# Redesigning a minibinder for a tautomerase cis-CaaD-like domain-containing protein

The target is a tautomerase cis-CaaD-like domain-containing protein.

Target sequence: MPFYQVFHSIDLSPSQKDSLARIITDAHTAATGALRLFVNVEFYHNTNPFQYIGGLRRPNNKLIGWVRPRGEAGEHLMKEVAKEIQEGWDNTVGSVGEKELSALWINDTMLTGVKFGAILPRAFEDQAWFEEHKAEFQERARKGDELFSEAIQGNIINRSS

Starting binder: SFEAILRALEGDDSPAARRIKRLARAAREIMRNGGDSADAYWLLQAVRRIARRYGIDIDALFN

Computed backbone of the complex, before any changes:
């Protein structure tokens, strides 16, 4: 279950944030097979001028990912996720000056957690976890929660392929 | 088959194809170095998902 934090000194428009969140979610789920409903992305506009790189005052943009451990495969997968997110940032925001993403790093120290009241699966066990909780997700979808309507729809597509 | 994937995508420099080739090479190196075959399996599953997402037809190579 990943959490991606975008700390940005520049203004980002709502459409830029929506695009970046989609890029992050798509990159993570393509690499790991994780359910989209597990991917959290949050934006933190940091107007504090006292930010430093190499000891020099430099307001900047940076991104921190928090993911489940996946061993040696995880290192390779997360390098590709990081590259895809960097490309997405460069295309959506820019790659020079104040627009550049100065740093992106991913931590794989998420031991466990709870998502919508359920204990998280182990890495690579998302589909079994989804099937175990499917009745609850279907109930939330019936009550009009778009997140769970999309989760049910996406899982049907994944099973058929 | 790592080699079949790499051969099929030789000369394709699209971002998705480059990503697939890096993962396939990593899976190959894991197996060459006596690493855990489960790690190589998960890398190849990611290759398959990425290929499907970006319309790269390599499904026939996963048998």
């Amino acid at each position: 279950m990943p959490f991606y934090q975008v700390f940005h000194s520049i203004d980002l428009s709502p459409s830029q944030k929506d695009s970046l969140a989609r890029i992050i979610t798509d990159a993570h789920t393509a690499a790991t097979g994780a359910l989209r409903l597990f991917v959290n992305v949050e934006f933190y506009h940091n107007t504090n001028p006292f930010q430093y790189i190499g000891g020099l005052r430099r307001p900047n943009n940076k991104l921190i990912g928090w993911v489940r451990p996946r061993g040696e495969a995880g290192e390779h997968l997360m390098k590709e996720v990081a590259k895809e997110i960097q490309e997405g940032w460069d295309n959506t925001v820019g790659s020079v000056g104040e627009k550049e993403l100065s740093a992106l790093w991913i931590n794989d120290t998420m031991l466990t957690g709870v998502k919508f009241g359920a204990i998280l699966p182990r890495a690579f066990e998302d589909q079994a976890w989804f099937e175990e909780h499917k009745a609850e997700f279907q109930e939330r979808a019936r009550k009009g929660d778009e997140l769970f309507s999309e989760a049910i729809q996406g899982n049907i597509i994944n099973r058929s392929s | 088959s790592f080699e079949a994937i790499l051969r099929a995508l030789e000369g394709d420099d699209s971002p998705a194809a480059r990503r697939i080739k890096r993962l396939a090479r990593a899976a190959r190196e894991i197996m060459r170095n006596g690493g855990d075959s489960a790690d190589a399996y998960w890398l190849l599953q990611a290759v398959r998902r990425i290929a499907r997402r970006y319309g790269i037809d390599i499904d026939a190579l996963f048998n």

All structures and binding effects here are computed predictions that only experiments could confirm.

## Phe43, Phe50 and Lys52

With phenylalanine in place of the binder's Leu43 and Ile50, and lysine in place of Arg52, the modelled interaction gets much weaker. Leu43 originally rests against target Ala73, His76 and Leu77, and Ile50 against target Ala30. The variant has no reliable placement, perhaps because the rings crowd these spots. The starting binder remains the template, the best design so far.

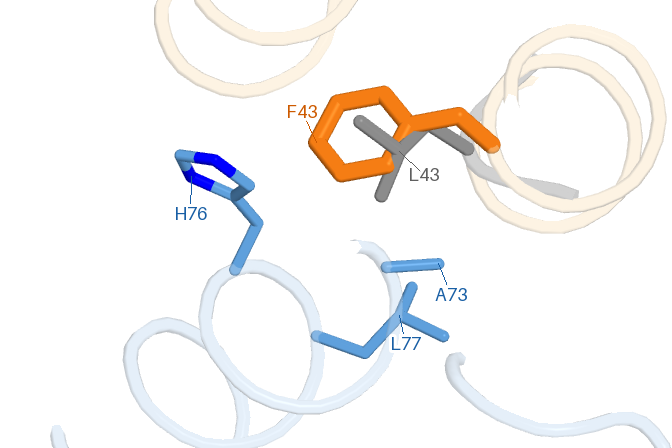
Phenylalanine (orange) in place of Leu43 (gray), overlaid on the template's pose beside target Ala73, His76 and Leu77 (blue). Only one of the repeated predictions is pictured each time, with dashes for its possible hydrogen bonds; the text counts only contacts that most of the models share.

## Arg33, His42 and Ile43

With arginine in place of Asn33, histidine in place of Trp42 and isoleucine in place of Leu43, the modelled interaction gets stronger. Asn33 has no steady partner, whereas Arg33 forms a salt bridge with target Glu72. His42 keeps the contact with target Phe124, and Ile43 holds target Ala73 and His76 but loses Leu77. The new charge pair plausibly helps, though its effect is not isolated. All three replacements enter the template.

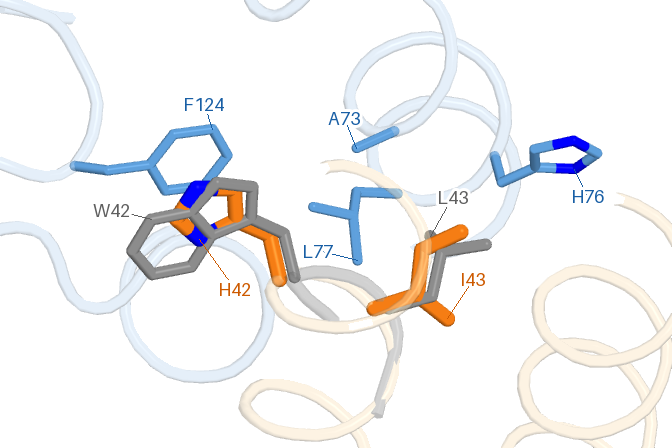
Isoleucine in place of Leu43 and histidine in place of Trp42, with target Ala73, His76, Leu77 and Phe124.

## Thr30, Gln49 and His52

Threonine in place of Ile30, glutamine in place of Arg49 and histidine in place of Arg52 weaken the modelled interaction sharply. In the template, Ile30 touches target Glu72, while the arginines hydrogen-bond to the target's backbone: Arg49 at Ala30 and Ala31, Arg52 at Ser160. Shorter side chains may not reach, though the variant's position is uncertain.

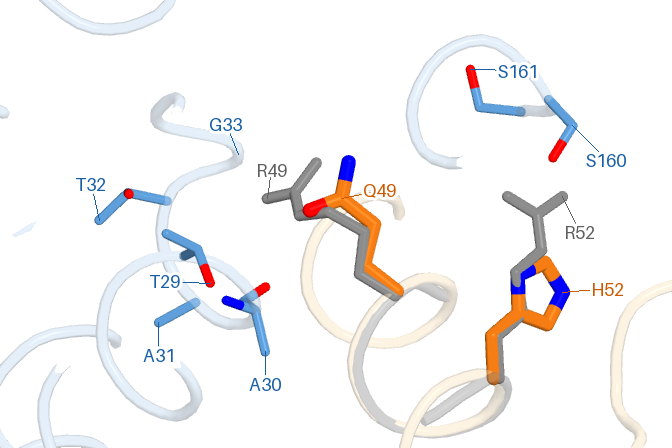
Glutamine in place of Arg49 and histidine in place of Arg52, overlaid on the template's pose near target Ala30, Ala31 and Ser160.

## Gln18, Pro37 and Met53

Glutamine in place of Arg18, proline in place of Ser37 and methionine in place of Arg53 strengthen the modelled interaction. Positions 18 and 37 make no lasting target contact before or after. Met53 gives up arginine's hydrogen bond to the backbone of target Asp26 and its salt bridge with Glu84, and lies against target Asp26 and Ala30. A flexible, nonpolar chain may suit that patch, although the other replacements could contribute. This variant becomes the template.

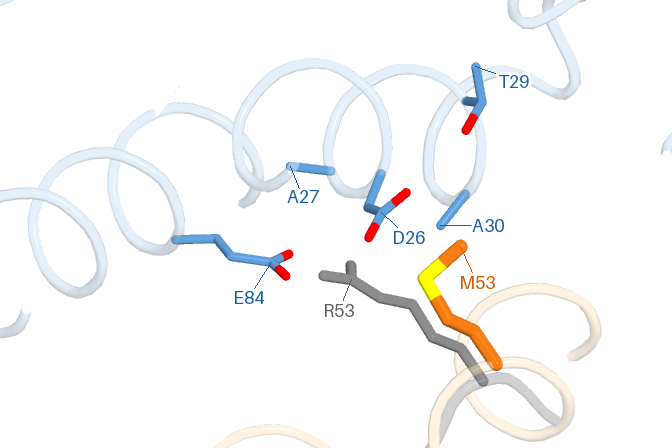
Methionine in place of Arg53, with target Asp26, Ala30 and Glu84.

## Leu22, Ile26 and Phe53

The next variant has leucine in place of Arg22, isoleucine in place of Ala26 and phenylalanine in place of Met53, and its modelled interaction is far weaker. No dependable arrangement emerges. Leucine cannot keep Arg22's salt bridge with target Glu80, and the added bulk near target His76 and Ala30 may fit poorly.

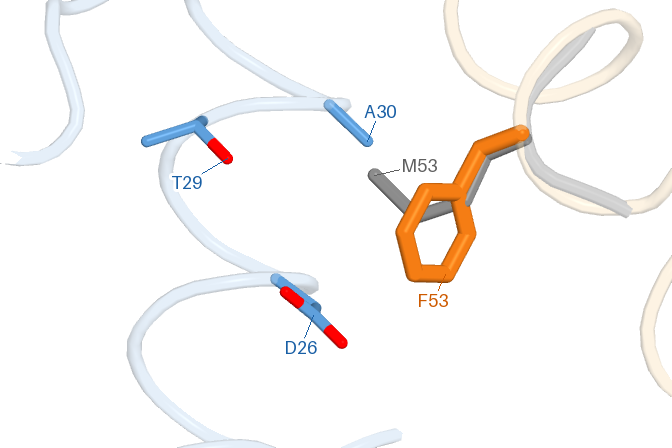
Phenylalanine in place of Met53, overlaid on the template's pose near target Asp26, Thr29 and Ala30.

## His49, Leu53 and Phe54

Given histidine in place of Arg49, leucine in place of Met53 and phenylalanine in place of Tyr54, the modelled interaction weakens greatly. His49 only grazes target Ala30 and Gly33, without arginine's backbone hydrogen bonds. Leu53 keeps target Ala30 but loses Asp26, and Phe54 lacks the hydroxyl that bonds to target Glu84. Elsewhere, binder Arg19 loses its salt bridges with target Glu80 and Glu87.

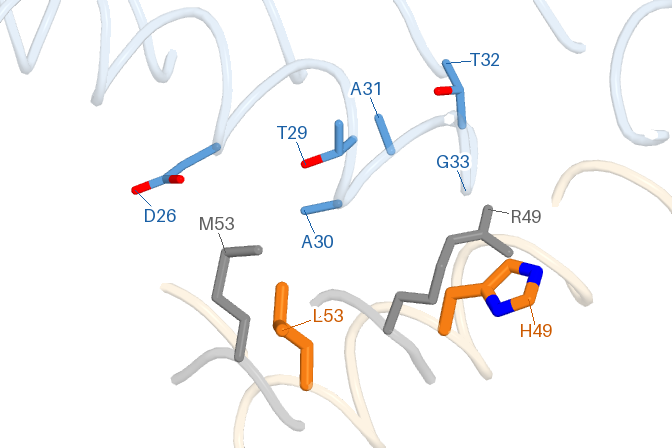
Histidine in place of Arg49 and leucine in place of Met53, with target Asp26, Ala30 and Gly33.

## Gln22, Phe46 and Val50

Glutamine in place of Arg22, phenylalanine in place of Ala46 and valine in place of Ile50 leave the modelled interaction much weaker. The binder cannot be placed with confidence. Ala46 sits against target Ala31, where a ring probably lacks room, and neutral glutamine cannot form a salt bridge with target Glu80.

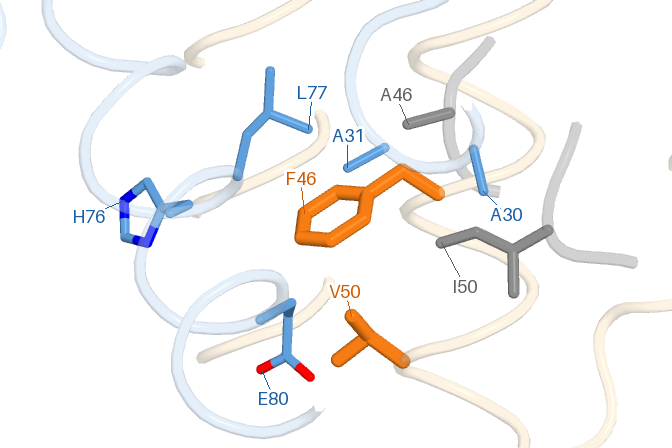
Phenylalanine in place of Ala46 and valine in place of Ile50, with target Ala30, Ala31 and Leu77.

## Asp19, Lys30 and Met43

With aspartate in place of Arg19, lysine in place of Ile30 and methionine in place of Ile43, the modelled interaction becomes far weaker. Arg19 pairs with target Glu80, Glu84 and Glu87, an acidic cluster that would be expected to repel aspartate. The variant yields no trustworthy structure, and each replacement's share is unknown.

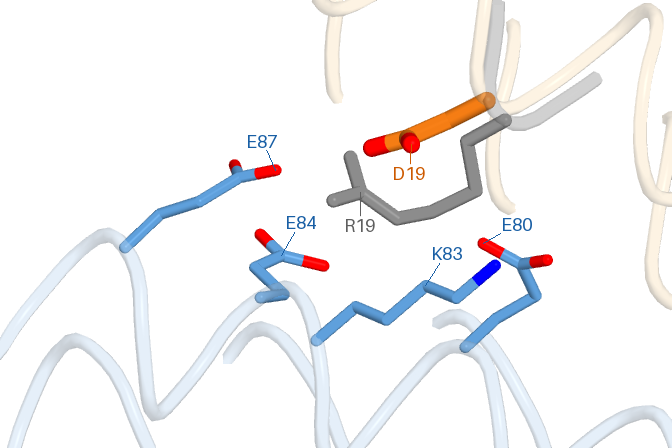
Aspartate in place of Arg19, overlaid on the template's pose near target Glu80, Glu84 and Glu87.

## Arg39, Arg42 and His49

Putting arginine in place of both Asp39 and His42, with histidine in place of Arg49, greatly weakens the modelled interaction. The binding geometry becomes uncertain. Arg39 might seem a good match for target Glu72, but the template's Asp39 hydrogen-bonds to the backbone of target Ala73. The other replacements put the contact with target Phe124 and Arg49's hydrogen bonds at risk.

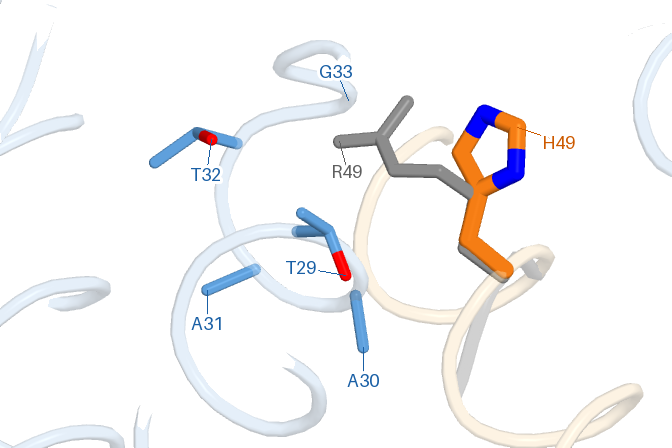
Histidine in place of Arg49, overlaid on the template's pose near target Ala30, Ala31 and Gly33.

## Met33, Leu52 and Phe54

A variant with methionine in place of Arg33, leucine in place of Arg52 and phenylalanine in place of Tyr54 shows a much weaker modelled interaction. Arg33's salt bridge with target Glu72 and Tyr54's hydrogen bond to target Glu84 disappear, as does binder Asp39's bond to target Ala73. These losses probably matter more than Arg52's faint contact with target Asn158.

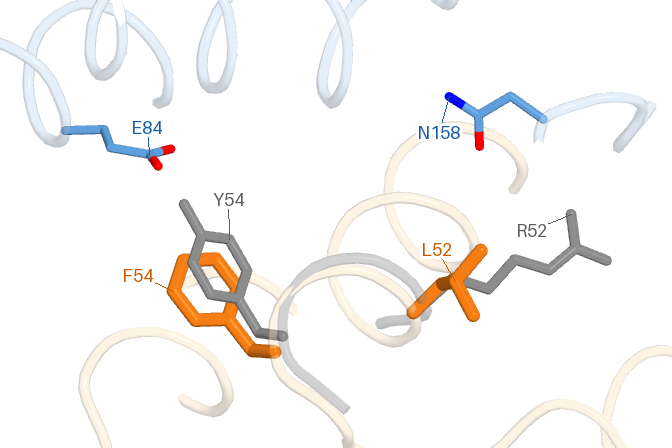
Leucine in place of Arg52 and phenylalanine in place of Tyr54, with target Glu84 and Asn158.

## Ile26, Leu43 and Val50

Isoleucine in place of Ala26, leucine in place of Ile43 and valine in place of Ile50 make the modelled interaction weaker. Ile26 still meets target His76 and Leu43 reaches target Leu77, but binder Leu23 loses both of those partners. The shorter Val50 only brushes target Ala30. Extra bulk at position 26 may disturb the packing nearby.

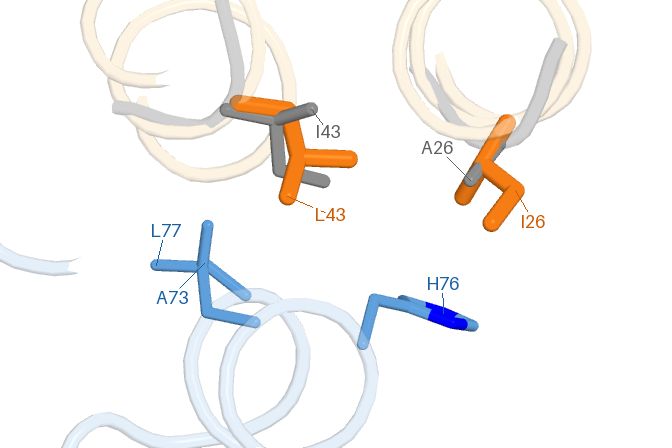
Leucine in place of Ile43 and isoleucine in place of Ala26, with target Ala73, His76 and Leu77.

## Asn12, Asn39 and Leu43

With asparagine in place of both Asp12 and Asp39, and leucine in place of Ile43, the modelled interaction stays about the same. Position 12 lies in a loop with no steady target contact. Asn39 trades a like-charge encounter with target Glu72 for a hydrogen bond, while Leu43 gains target Leu77 as binder Leu23 loses it. Gains and losses may cancel, and the template is unchanged.

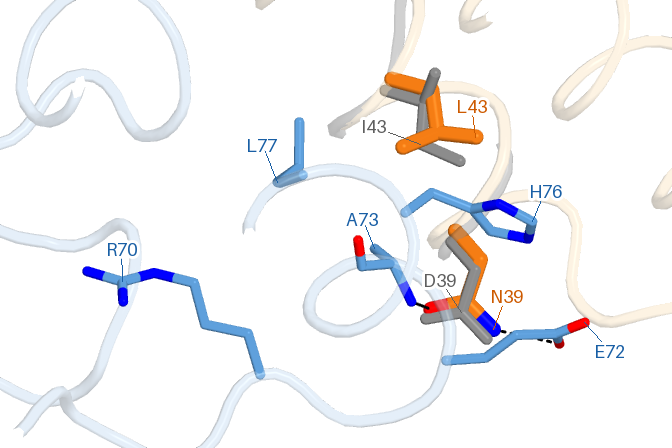
Asparagine in place of Asp39 and leucine in place of Ile43, with target Glu72, Ala73 and Leu77.

## Gln19, Ile23 and Met49

Combining glutamine in place of Arg19, isoleucine in place of Leu23 and methionine in place of Arg49 weakens the modelled interaction severely. No convincing complex forms. Likely costs are Arg19's salt bridges and Arg49's hydrogen bonds, and isoleucine's branching may alter the fit against target His76, Leu77 and Glu80.

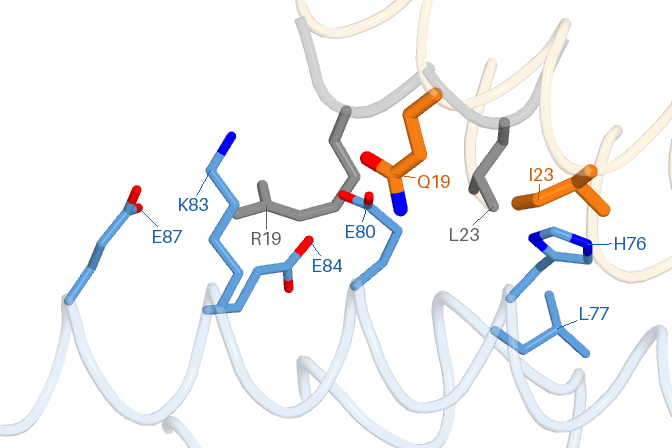
Glutamine in place of Arg19 and isoleucine in place of Leu23, with target His76, Leu77, Glu80 and Glu84.

## Lys19, Val22 and His49

Lysine in place of Arg19, valine in place of Arg22 and histidine in place of Arg49 give a far weaker modelled interaction. The variant's placement is unresolved. Lysine stays positive but may span the target's glutamates less well than arginine's broad tip. Losing Arg22's salt bridge or Arg49's reach could equally be responsible.

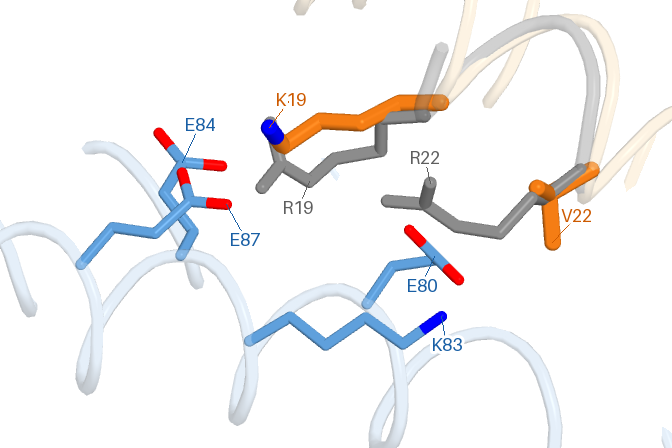
Lysine in place of Arg19 and valine in place of Arg22, with target Glu80, Lys83, Glu84 and Glu87.

## Ser22, Ile46 and Leu50

When the binder carries serine in place of Arg22, isoleucine in place of Ala46 and leucine in place of Ile50, the modelled interaction gets much weaker. The new contacts cannot be read reliably. Serine removes a positive partner for target Glu80, and isoleucine may crowd target Ala31, as suspected for phenylalanine earlier.

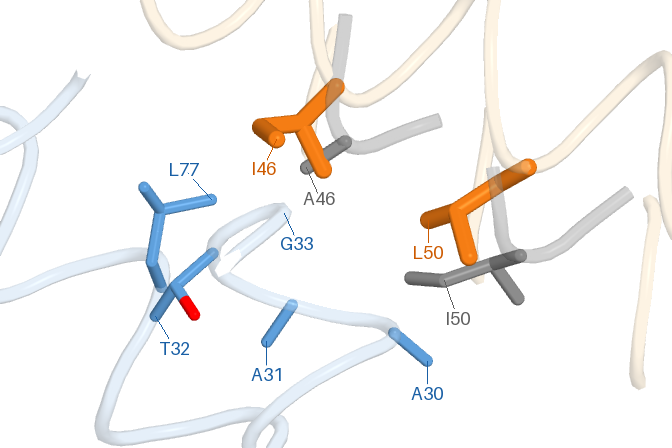
Isoleucine in place of Ala46 and leucine in place of Ile50, with target Ala30, Ala31 and Leu77.

## Met44, Met45 and Gly46

Methionine in place of both Leu44 and Gln45, with glycine in place of Ala46, makes the modelled interaction stronger. Positions 44 and 45 have no steady target partner in either design, and Gly46 only skims target Ala30, Ala31 and Leu77. However, binder Arg49 now rests against target Thr32, and binder Tyr54 against target Glu84. Removing alanine's methyl group may let the helix settle closer, though the methionines could also matter. All three join the template.

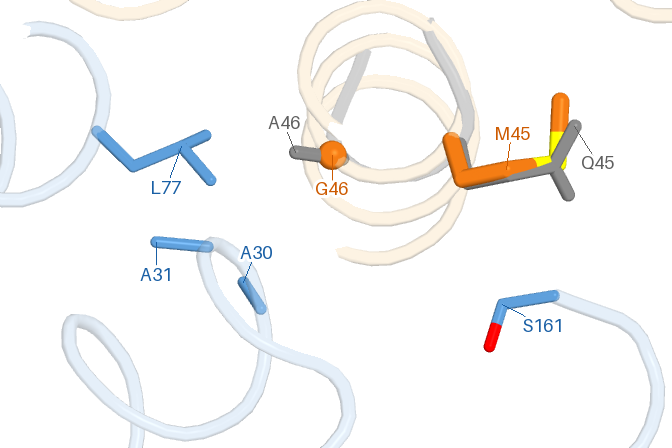
Glycine in place of Ala46 and methionine in place of Gln45, with target Ala30, Ala31, Leu77 and Ser161.

## Gln22, Pro26 and Arg54

With glutamine in place of Arg22, proline in place of Ala26 and arginine in place of Tyr54, the modelled interaction weakens sharply. Arg54 makes salt bridges with target Glu80 and Glu84, but Gln22 loses hold of Glu80. Pro26 still touches target His76, yet may distort its own helix. Binder Asp39 also loses its bond to target Ala73.

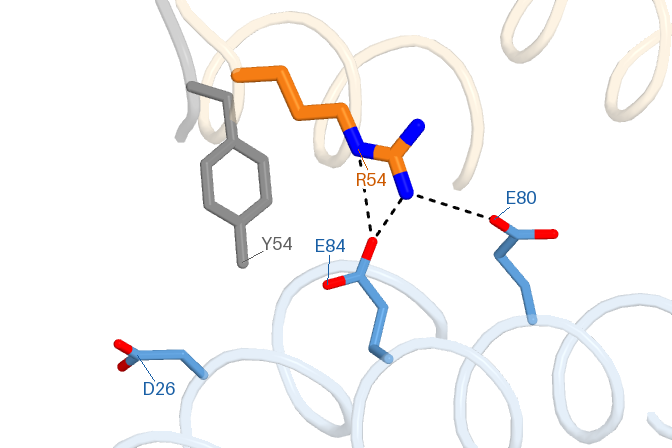
Arginine in place of Tyr54, with target Asp26, Glu80 and Glu84.

## Asn33, Val50 and Pro54

Asparagine in place of Arg33, valine in place of Ile50 and proline in place of Tyr54 produce a much weaker modelled interaction. Val50 keeps its contact with target Ala30, but Arg33's link to target Glu72 and Tyr54's to target Glu84 vanish. Losing this pair again accompanies a large decline, suggesting that at least one matters.

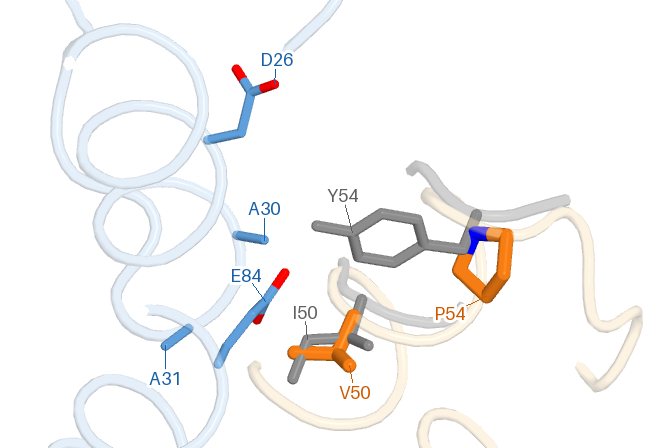
Valine in place of Ile50 and proline in place of Tyr54, with target Ala30 and Glu84.

## Asn19, Val23 and Phe49

Placing asparagine in place of Arg19, valine in place of Leu23 and phenylalanine in place of Arg49 makes the modelled interaction far weaker. The binder finds no clear position. Asparagine lacks the charge to complement the target's glutamates, valine may fall short of target Leu77, and phenylalanine's ring cannot supply arginine's hydrogen bonds.

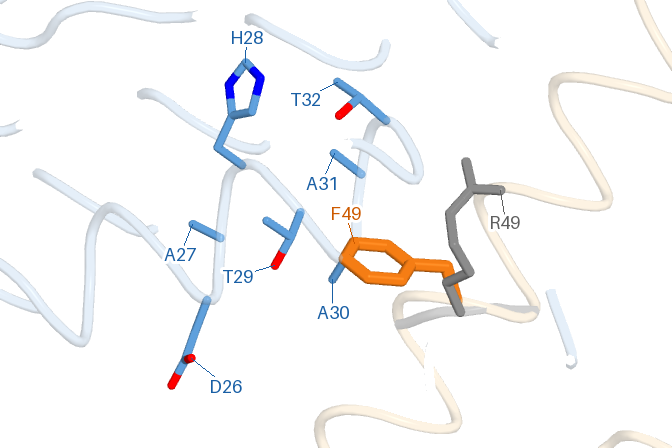
Phenylalanine in place of Arg49, overlaid on the template's pose near target Ala30, Ala31 and Thr32.

## The resulting design

The best design is the template carrying Gln18, Arg33, Pro37, His42, Ile43, Met44, Met45, Gly46 and Met53. Its modelled interaction is much stronger than the starting binder's, and its interface is confidently predicted.

Final binder: SFEAILRALEGDDSPAAQRIKRLARAAREIMRRGGDPADAYHIMMGVRRIARMYGIDIDALFN

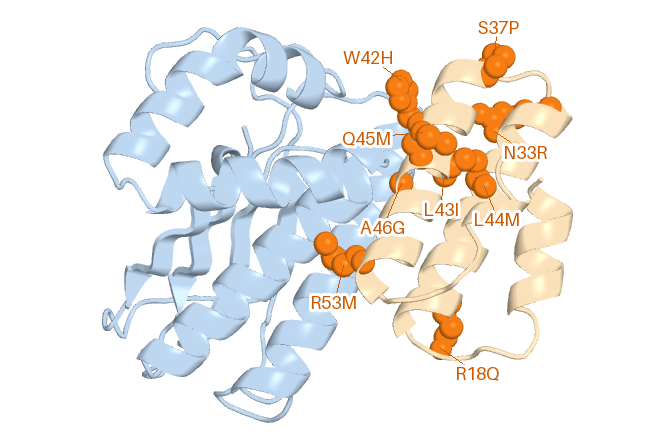
The final complex, with the target pale blue, the binder pale orange and side chains that differ from the start as orange spheres.

## What this target wants from a binder

The predictions favor positive side chains facing the target's acidic helix: binder Arg19 against Glu80, Glu84 and Glu87, Arg22 against Glu80, and Arg33 against Glu72. They also favor hydrogen-bond donors, with Arg49 reaching the backbone of target Ala30 and Ala31, and Tyr54 reaching target Glu84. Every variant that removes one of these five fares far worse, although always alongside other replacements.

Between these anchors, the models prefer moderate nonpolar side chains on the binder: Leu23, Ile30, Ile50, Met53, and isoleucine or leucine at 43. Binder positions 26 and 46 do best when small, with alanine and glycine respectively. Position 39 appears to accept aspartate or asparagine, and histidine at 42 is enough to contact target Phe124.

The predictions argue against crowding the closely packed middle of the interface, putting proline at helical contact positions, facing the target's glutamate cluster with a negative charge, and trading the polar anchors for shorter or nonpolar side chains.